# What does a cold shock-like protein ask of an antibody?

The target, cold shock-like protein 7.0 from Actinomycetes: MTSDPNAIASAKQRHGHVEWFNQASGFGFIAPDGDGPSVFVHHSEIAGSGFRTLDDGELVTYDLDLTTHPPQARNVHKNTRTRRTRAEIT

The starting antibody Fv: VH: QVQLVQSGAEVKKPGSSVKVSCKASGGNFSDAMISWVRQAPGQGLEYLGWIRVRSGTTKYNEKFKGRVTITADKSTSTAYMELSSLRSEDTAVYYCARGITLGDRDEDNDYWGQGTMVTVSS VL: DVVMTQSPLSLPVTLGQPASISCRSSQSLRLSPDITALYWFQQRPGQSPRRLIYKVSNRSSGVPDRFSGSGSGTDFTLKISRVEAEDVGVYYCMQFLQNHATFGQGTKLEIK

Modelled complex:
Amino acid sequence: MTSDPNAIASAKQRHGHVEWFNQASGFGFIAPDGDGPSVFVHHSEIAGSGFRTLDDGELVTYDLDLTTHPPQARNVHKNTRTRRTRAEIT
Amino acid sequence: QVQLVQSGAEVKKPGSSVKVSCKASGGNFSDAMISWVRQAPGQGLEYLGWIRVRSGTTKYNEKFKGRVTITADKSTSTAYMELSSLRSEDTAVYYCARGITLGDRDEDNDYWGQGTMVTVSS
Amino acid sequence: DVVMTQSPLSLPVTLGQPASISCRSSQSLRLSPDITALYWFQQRPGQSPRRLIYKVSNRSSGVPDRFSGSGSGTDFTLKISRVEAEDVGVYYCMQFLQNHATFGQGTKLEIK
């Protein structure tokens, strides 16, 4: 095991969809799968490079940071559509 | 330098509907979050709702739920607000606005239309 | 809905003197540790509103530094350190937590 990117994929990983995200202000909310209040997300937590943003309705995974008040989403990854392997596309 | 230009004043009868347009120029309209705000004569500001142009996602002030519809047409860079079942209490100036909640990332400025007077009288 | 309550509703001020406007929300406006969704707007006579302050204390571009905002949680204040003639108008606080905004009733600032 490399020392390693897997630290973010563990049992803390949650699933939800983007309720809305305002690209100009750089924040929005994730509606979690199942029960629970919407979770704040800041653009700095979106995985990737460049100008990072989310689309309304997009499926995401995230870690829920309960050390902040109110809680927020960390390590937000977009759905697998943008990372789908070539084998699945043929 | 975003500009928002609204349609002209309207006089309507109770029970009818009004649709106000808000044409944007400058900036990227598809990235916009367009808000609608009204102001009855001599009164304060009242928020109606918003649309995120790219997704079409809307949220409405619950006071107006069922009567207000906000839409956007990306091809003409125009947002619309339609208010149905008009009453005399709906007499107001209606504003469209962009960037009124903006913070620290891209657009530090807010932009407002010039306002559209809607008068509801028999 | 989140109720926003301003005081005073009418504020006559002597030119060159300070002014202070209070805004109270019916619930906390804190979205995150770093973001509180409280905004201040100015509407000069006959004009569309404009945003003065975003996120409690940040001045919008082009707003003079005599305007300052402060507060936390549910209690907020807009201050004008030295009122000028161009400051005549109505001032509104606004919240935007998540679903839609609500405005305070407005505070009419006049030069006495």

The site lies largely on the target's strands, where aromatic Trp20, Phe27, Phe29 and Phe40 are accompanied by acidic Glu19 and Asp56 and a loop carrying His69 and Pro70. Numbering is sequential along each chain, and residues without a heavy-chain or light-chain label belong to the target.

Every structure and binding outcome here is computed rather than measured.

## Light-chain R30L

Give me a call on R30L: keep, cut, or indifferent?

Prediction: Indifferent; modelled binding is flat, so the starting design stays. In CDR-L1, arginine rests against Pro70, whereas leucine only grazes His69 and Pro70. Light-chain Gln98 also loses its hydrogen bond to Glu19, so neither contact seems decisive.

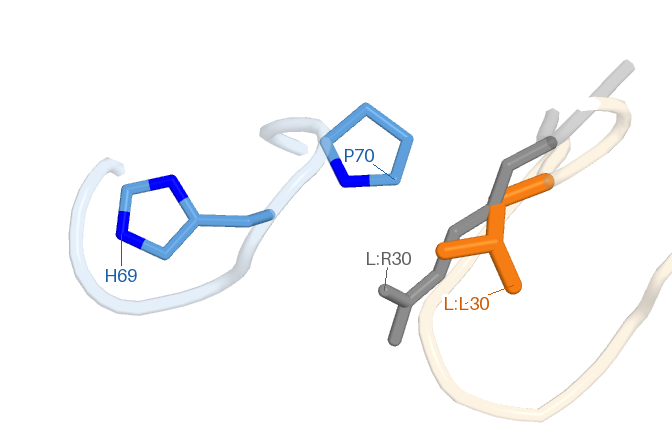
Light-chain R30L near His69 and Pro70, with the old side chain gray, the new one orange and target residues blue. Only one of the repeated predictions is pictured each time, with dashes for its possible hydrogen bonds; the text counts only contacts that most of the models share.

## Heavy-chain W50Y

Any binding benefit from W50Y?

Prediction: Yes, a predicted benefit, making this the best design so far. Either CDR-H2 ring lies against Trp20, but with the smaller tyrosine the pose shifts. Heavy-chain Thr57, Lys59 and Leu102 gain contacts with Glu19, Ser38 and Phe27, respectively, while hydrogen bonds to Asp56 and the Phe21 backbone disappear. The gain may come from this overall reseating.

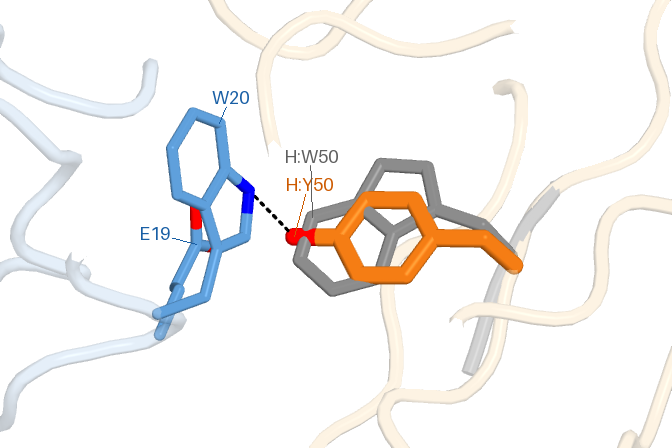
Heavy-chain W50Y near Glu19 and Trp20, with the old binder overlaid on the new pose.

## Heavy-chain K59Y

Can K59Y be regarded as beneficial for engaging the target?

Prediction: No, it is strongly detrimental. This CDR-H2 lysine forms a salt bridge with Glu19 and a hydrogen bond to Ser38. Tyrosine yields no reliable pose, perhaps because a bulky, neutral ring suits this polar patch poorly.

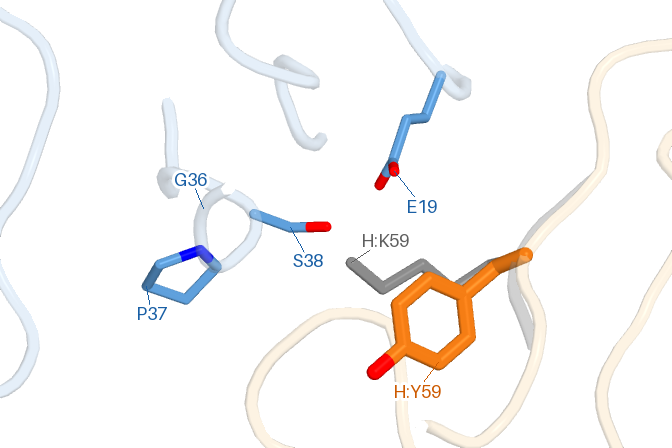
Heavy-chain K59Y overlaid on the earlier pose, near Glu19 and Ser38.

## Heavy-chain L102N

Your call on L102N: keep, cut, or indifferent?

Prediction: Cut; computed binding worsens. Leucine in CDR-H3 nestles against Trp20 and Phe27, and the variant cannot be placed confidently. Asparagine is similar in size but polar, probably a poor partner for those rings.

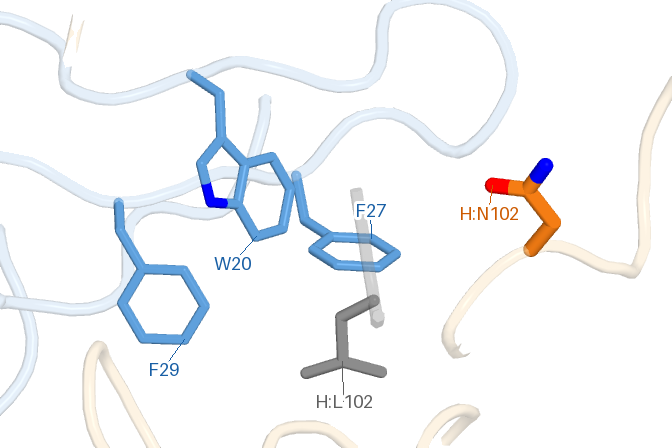
Heavy-chain L102N overlaid on the earlier pose, near Trp20, Phe27 and Phe29.

## Heavy-chain R52L

Does R52L bring any binding benefit?

Prediction: None. It's an expected liability. This CDR-H2 arginine lies against Trp20 and forms a salt bridge with Asp56. Leucine leaves the pose uncertain, plausibly because it offers hydrophobic surface without the reach or charge.

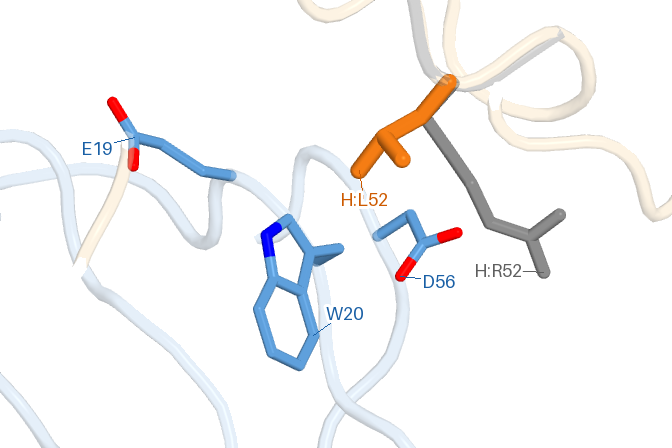
Heavy-chain R52L overlaid on the earlier pose, near Trp20 and Asp56.

## Light-chain Q98Y

Can we regard Q98Y as beneficial for engagement?

Prediction: Yes, it is highly beneficial, and joins heavy-chain W50Y in the best design so far. Going in, this CDR-L3 glutamine contacts Pro70; tyrosine covers both His69 and Pro70. Aromatic rings pair well with proline and histidine, which likely explains the gain.

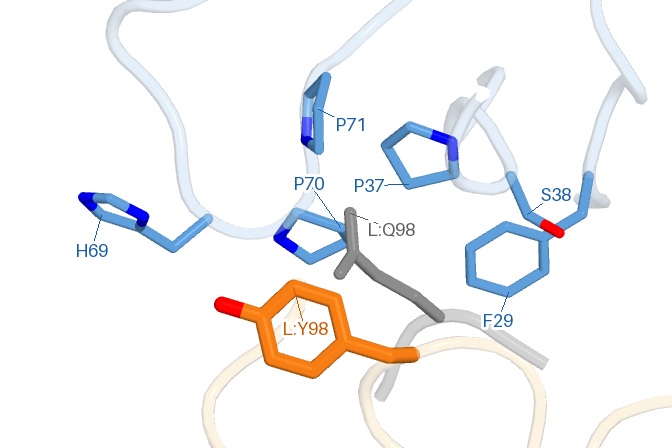
Light-chain Q98Y near His69, Pro70 and Pro71.

## Heavy-chain N109K

Keep, cut, or indifferent for N109K?

Prediction: Indifferent; modelled binding is about level, and asparagine stays. Neither side chain at this CDR-H3 position touches the target consistently, so the added charge presumably finds no partner there.

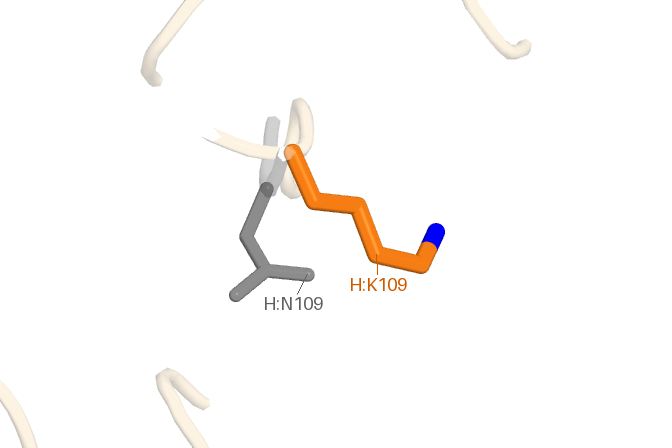
Heavy-chain N109K, with no target residue close enough to draw.

## Heavy-chain T57N

Any binding benefit from T57N?

Prediction: Yes, a computed benefit, and the mutation is carried forward. In CDR-H2, threonine leans on Glu19, while asparagine hydrogen-bonds to the backbone of Val18 and Glu19. An amide suits exposed strand backbone, and that apparently outweighs the losses: the heavy-chain Tyr50 hydrogen bond to Trp20, heavy-chain Arg52 packing against Asp56, and the heavy-chain Lys59 salt bridge. That bridge thus looks dispensable here.

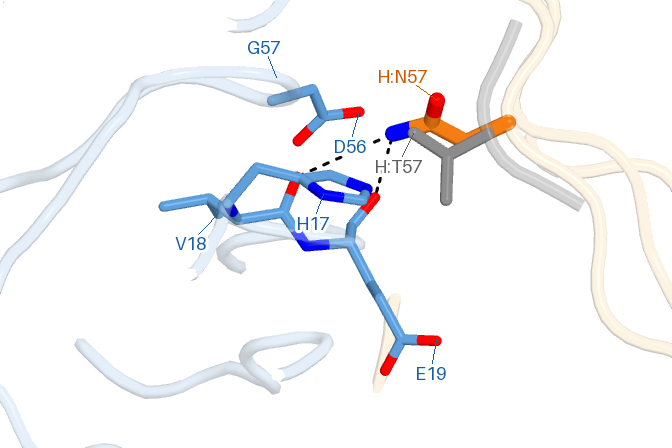
Heavy-chain T57N near His17, Val18 and Glu19.

## Heavy-chain R52K

Is R52K beneficial for engaging the target?

Prediction: No, it is severely detrimental. Arginine still contacts Trp20 and pairs with Asp56, whereas lysine gives no dependable pose. Since leucine also fares worse, the position seems to need arginine's length and flat guanidinium group, beyond charge or hydrophobicity alone.

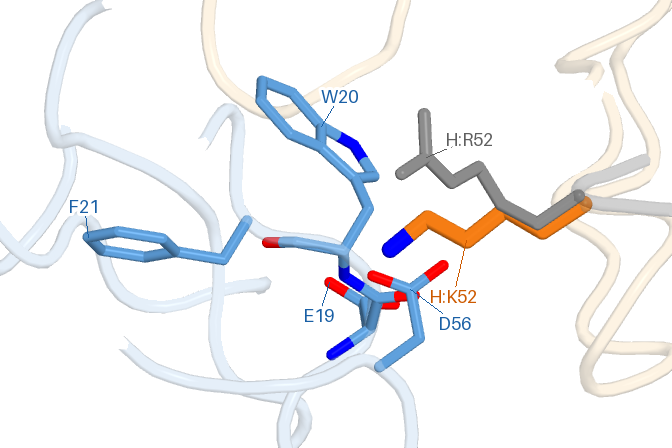
Heavy-chain R52K overlaid on the earlier pose, near Trp20 and Asp56.

## Heavy-chain G103V

Give me a call on G103V: keep, cut, or indifferent?

Prediction: Cut; expected binding worsens sharply. This CDR-H3 glycine only brushes Trp20 and Asn22. Valine presses against Trp20, but heavy-chain Leu102 loses its packing with Trp20 and Phe27. Despite contacts gained at Asp56 and His42, the added bulk seems to displace a more valuable neighbor.

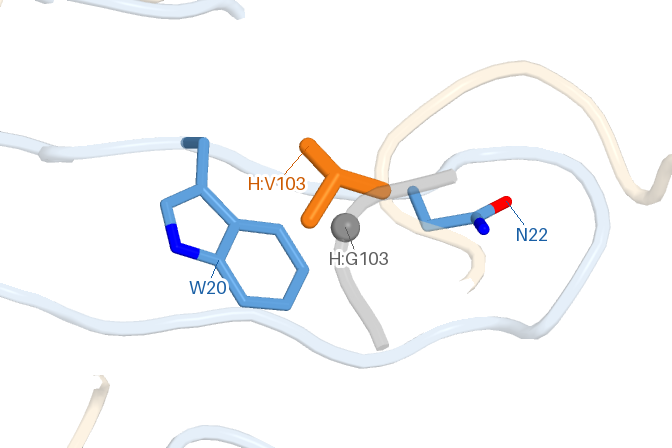
Heavy-chain G103V near Trp20 and Asn22.

## Light-chain S32A

Does binding benefit from S32A?

Prediction: No benefit, no harm, so serine remains. Both residues sit against Phe40 from CDR-L1, suggesting that the hydroxyl adds little.

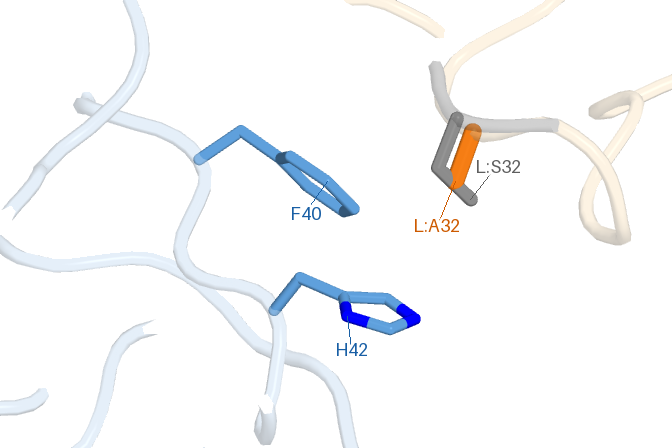
Light-chain S32A near Phe40 and His42.

## Heavy-chain L102Y

Can L102Y be regarded as beneficial for engagement?

Prediction: No, it is highly detrimental. Tyrosine retains leucine's packing with Trp20 and Phe27 and its backbone hydrogen bond to Asn22, while new bonds to Ser25 appear elsewhere. These contacts do not explain the decline.

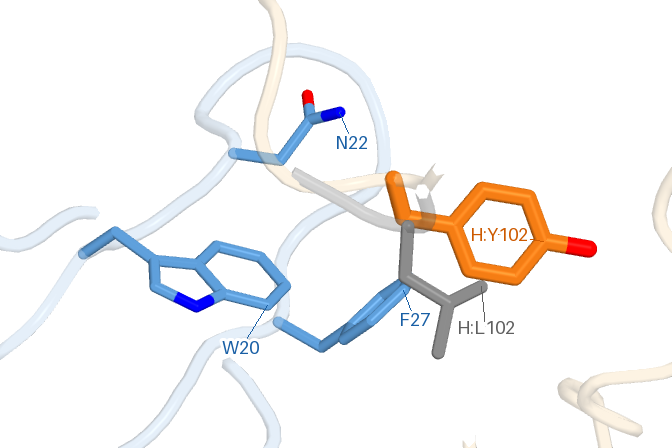
Heavy-chain L102Y near Trp20, Asn22 and Phe27.

## Light-chain N99G

What is your call on N99G: keep, cut, or indifferent?

Prediction: Cut; modelled binding falls steeply. This CDR-L3 asparagine hydrogen-bonds to Glu19, Trp20 and Ser38 and fits against Phe29. Glycine merely skims Phe29, and light-chain Tyr98 loses His69. Removing the polar network probably costs more than the heavy-chain contacts regained at Trp20 and Asp56 can repay.

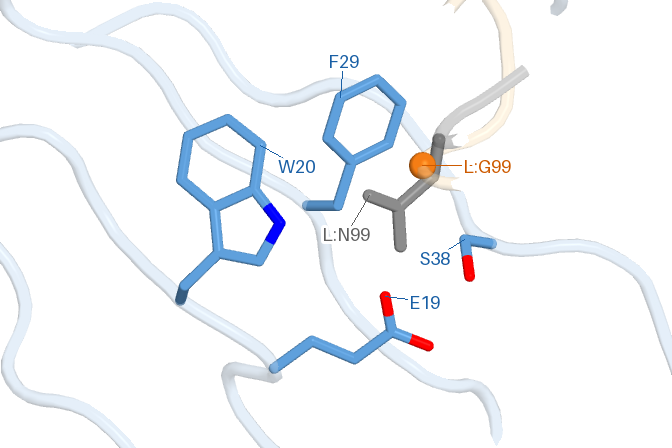
Light-chain N99G near Glu19, Trp20, Phe29 and Ser38.

## Heavy-chain D104L

Any binding benefit from D104L?

Prediction: None. It's a large predicted liability. The aspartate's backbone hydrogen-bonds to Asn22. Leucine makes only glancing contact with Asn22, Ala24 and Ser25, and heavy-chain Leu102 loses its own backbone bond to Asn22. Aspartate may therefore help hold CDR-H3 in shape.

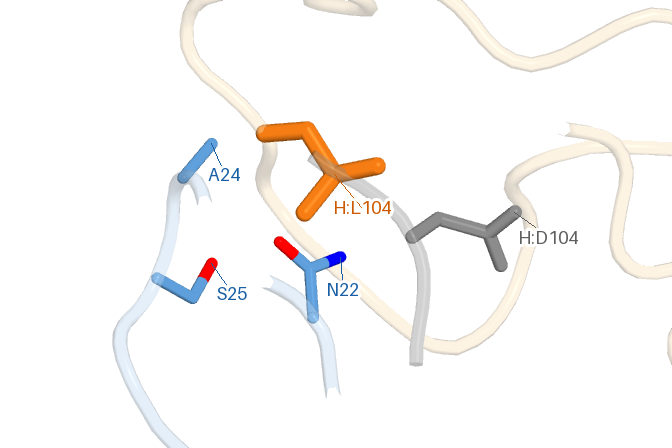
Heavy-chain D104L near Asn22, Ala24 and Ser25, with the old binder overlaid on the new pose.

## Light-chain N99F

Should we count N99F as beneficial for engagement?

Prediction: No, it is strongly detrimental. Phenylalanine cannot supply asparagine's side-chain hydrogen bonding around Glu19, Trp20 and Ser38, and no convincing pose emerges. Taken with glycine, this suggests a need for a compact polar side chain.

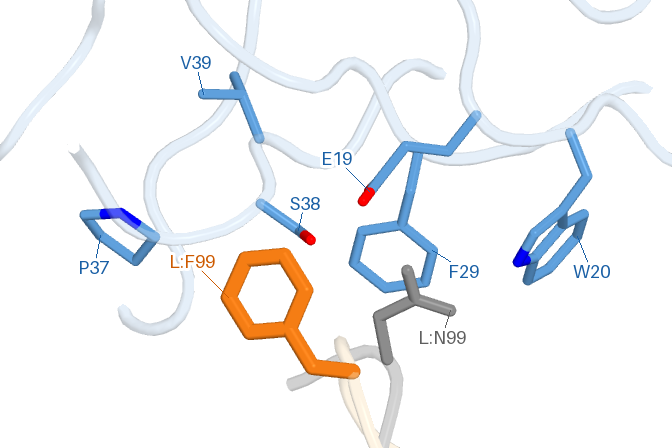
Light-chain N99F overlaid on the earlier pose, near Glu19, Trp20, Phe29 and Ser38.

## Light-chain L97M

Keep, cut, or indifferent for L97M?

Prediction: Cut; computed binding is far worse. Leucine sits against Pro70, which methionine scarcely touches, and light-chain Phe96 comes away from Trp20. The branched side chain may brace CDR-L3 better than a flexible one.

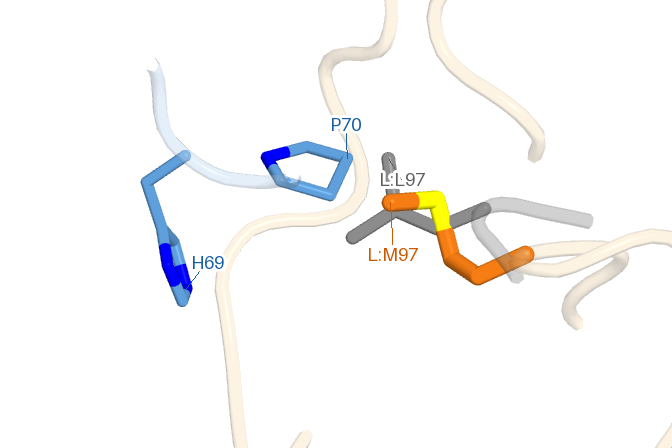
Light-chain L97M near His69 and Pro70.

## Heavy-chain S55F

Is there any binding benefit from S55F?

Prediction: None. It's a modelled liability. Serine in CDR-H2 tucks against Asp56; phenylalanine meets His17 and Gly57 instead. Heavy-chain Asn57 loses its hydrogen bond to the Val18 backbone, suggesting that the ring disturbs this neighbor.

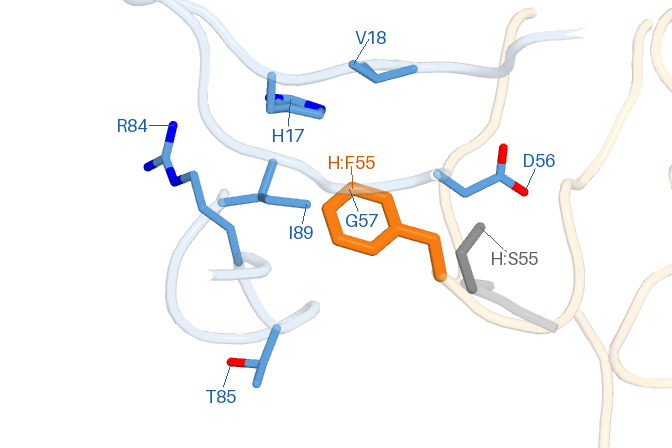
Heavy-chain S55F near His17, Val18, Asp56 and Gly57.

## Light-chain F96V

Can F96V be regarded as beneficial for engaging the target?

Prediction: No, it is severely detrimental. Phenylalanine reaches Trp20, while valine makes no lasting target contact. Light-chain Tyr98 loses His69 and light-chain Asn99 loses Ser38, although the heavy-chain Lys59 salt bridge returns. The ring plausibly supports the surrounding CDR-L3 loop too.

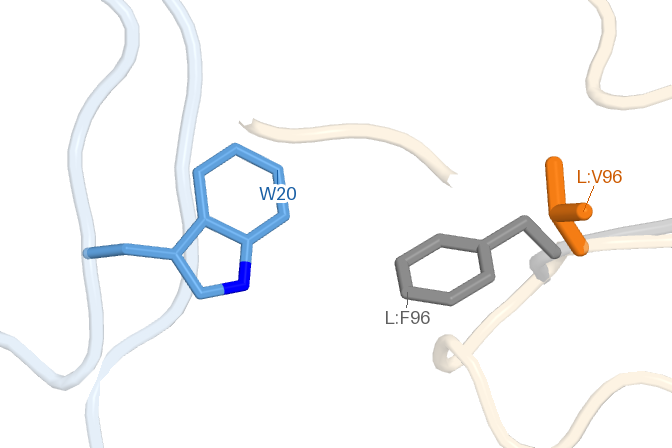
Light-chain F96V near Trp20.

## Heavy-chain W50Y/T57N with light-chain Q98Y

These mutations give the best design overall, predicted to bind far better than the start, with moderate confidence in its modelled interface.

Its sequence: VH: QVQLVQSGAEVKKPGSSVKVSCKASGGNFSDAMISWVRQAPGQGLEYLGYIRVRSGNTKYNEKFKGRVTITADKSTSTAYMELSSLRSEDTAVYYCARGITLGDRDEDNDYWGQGTMVTVSS VL: DVVMTQSPLSLPVTLGQPASISCRSSQSLRLSPDITALYWFQQRPGQSPRRLIYKVSNRSSGVPDRFSGSGSGTDFTLKISRVEAEDVGVYYCMQFLYNHATFGQGTKLEIK

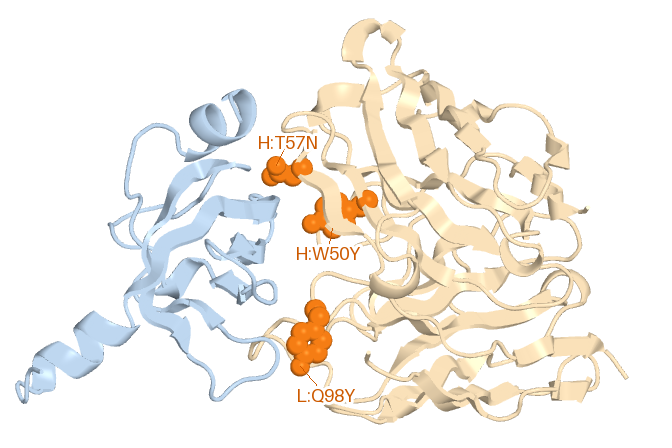
The final complex, with the target pale blue, the binder pale orange, and heavy-chain W50Y/T57N and light-chain Q98Y as orange spheres.

So what does this target want? The predictions favor surrounding Trp20 with heavy-chain Tyr50, Arg52 and Leu102 and light-chain Phe96, the arginine also pairing with Asp56 and the leucine reaching Phe27. At the His69 and Pro70 loop, they favor branched light-chain Leu97 beside aromatic light-chain Tyr98. Amides suit the polar positions: heavy-chain Asn57 for the strand backbone, and light-chain Asn99 for Glu19, Trp20 and Ser38.

They disfavor bulk at heavy-chain Ser55 and Gly103, tyrosine for heavy-chain Lys59, and leucine for heavy-chain Asp104, whose backbone meets Asn22. Light-chain positions 30 and 32 and heavy-chain position 109 tolerate the mutations tried, but at the central contacts even conservative swaps can greatly weaken predicted binding.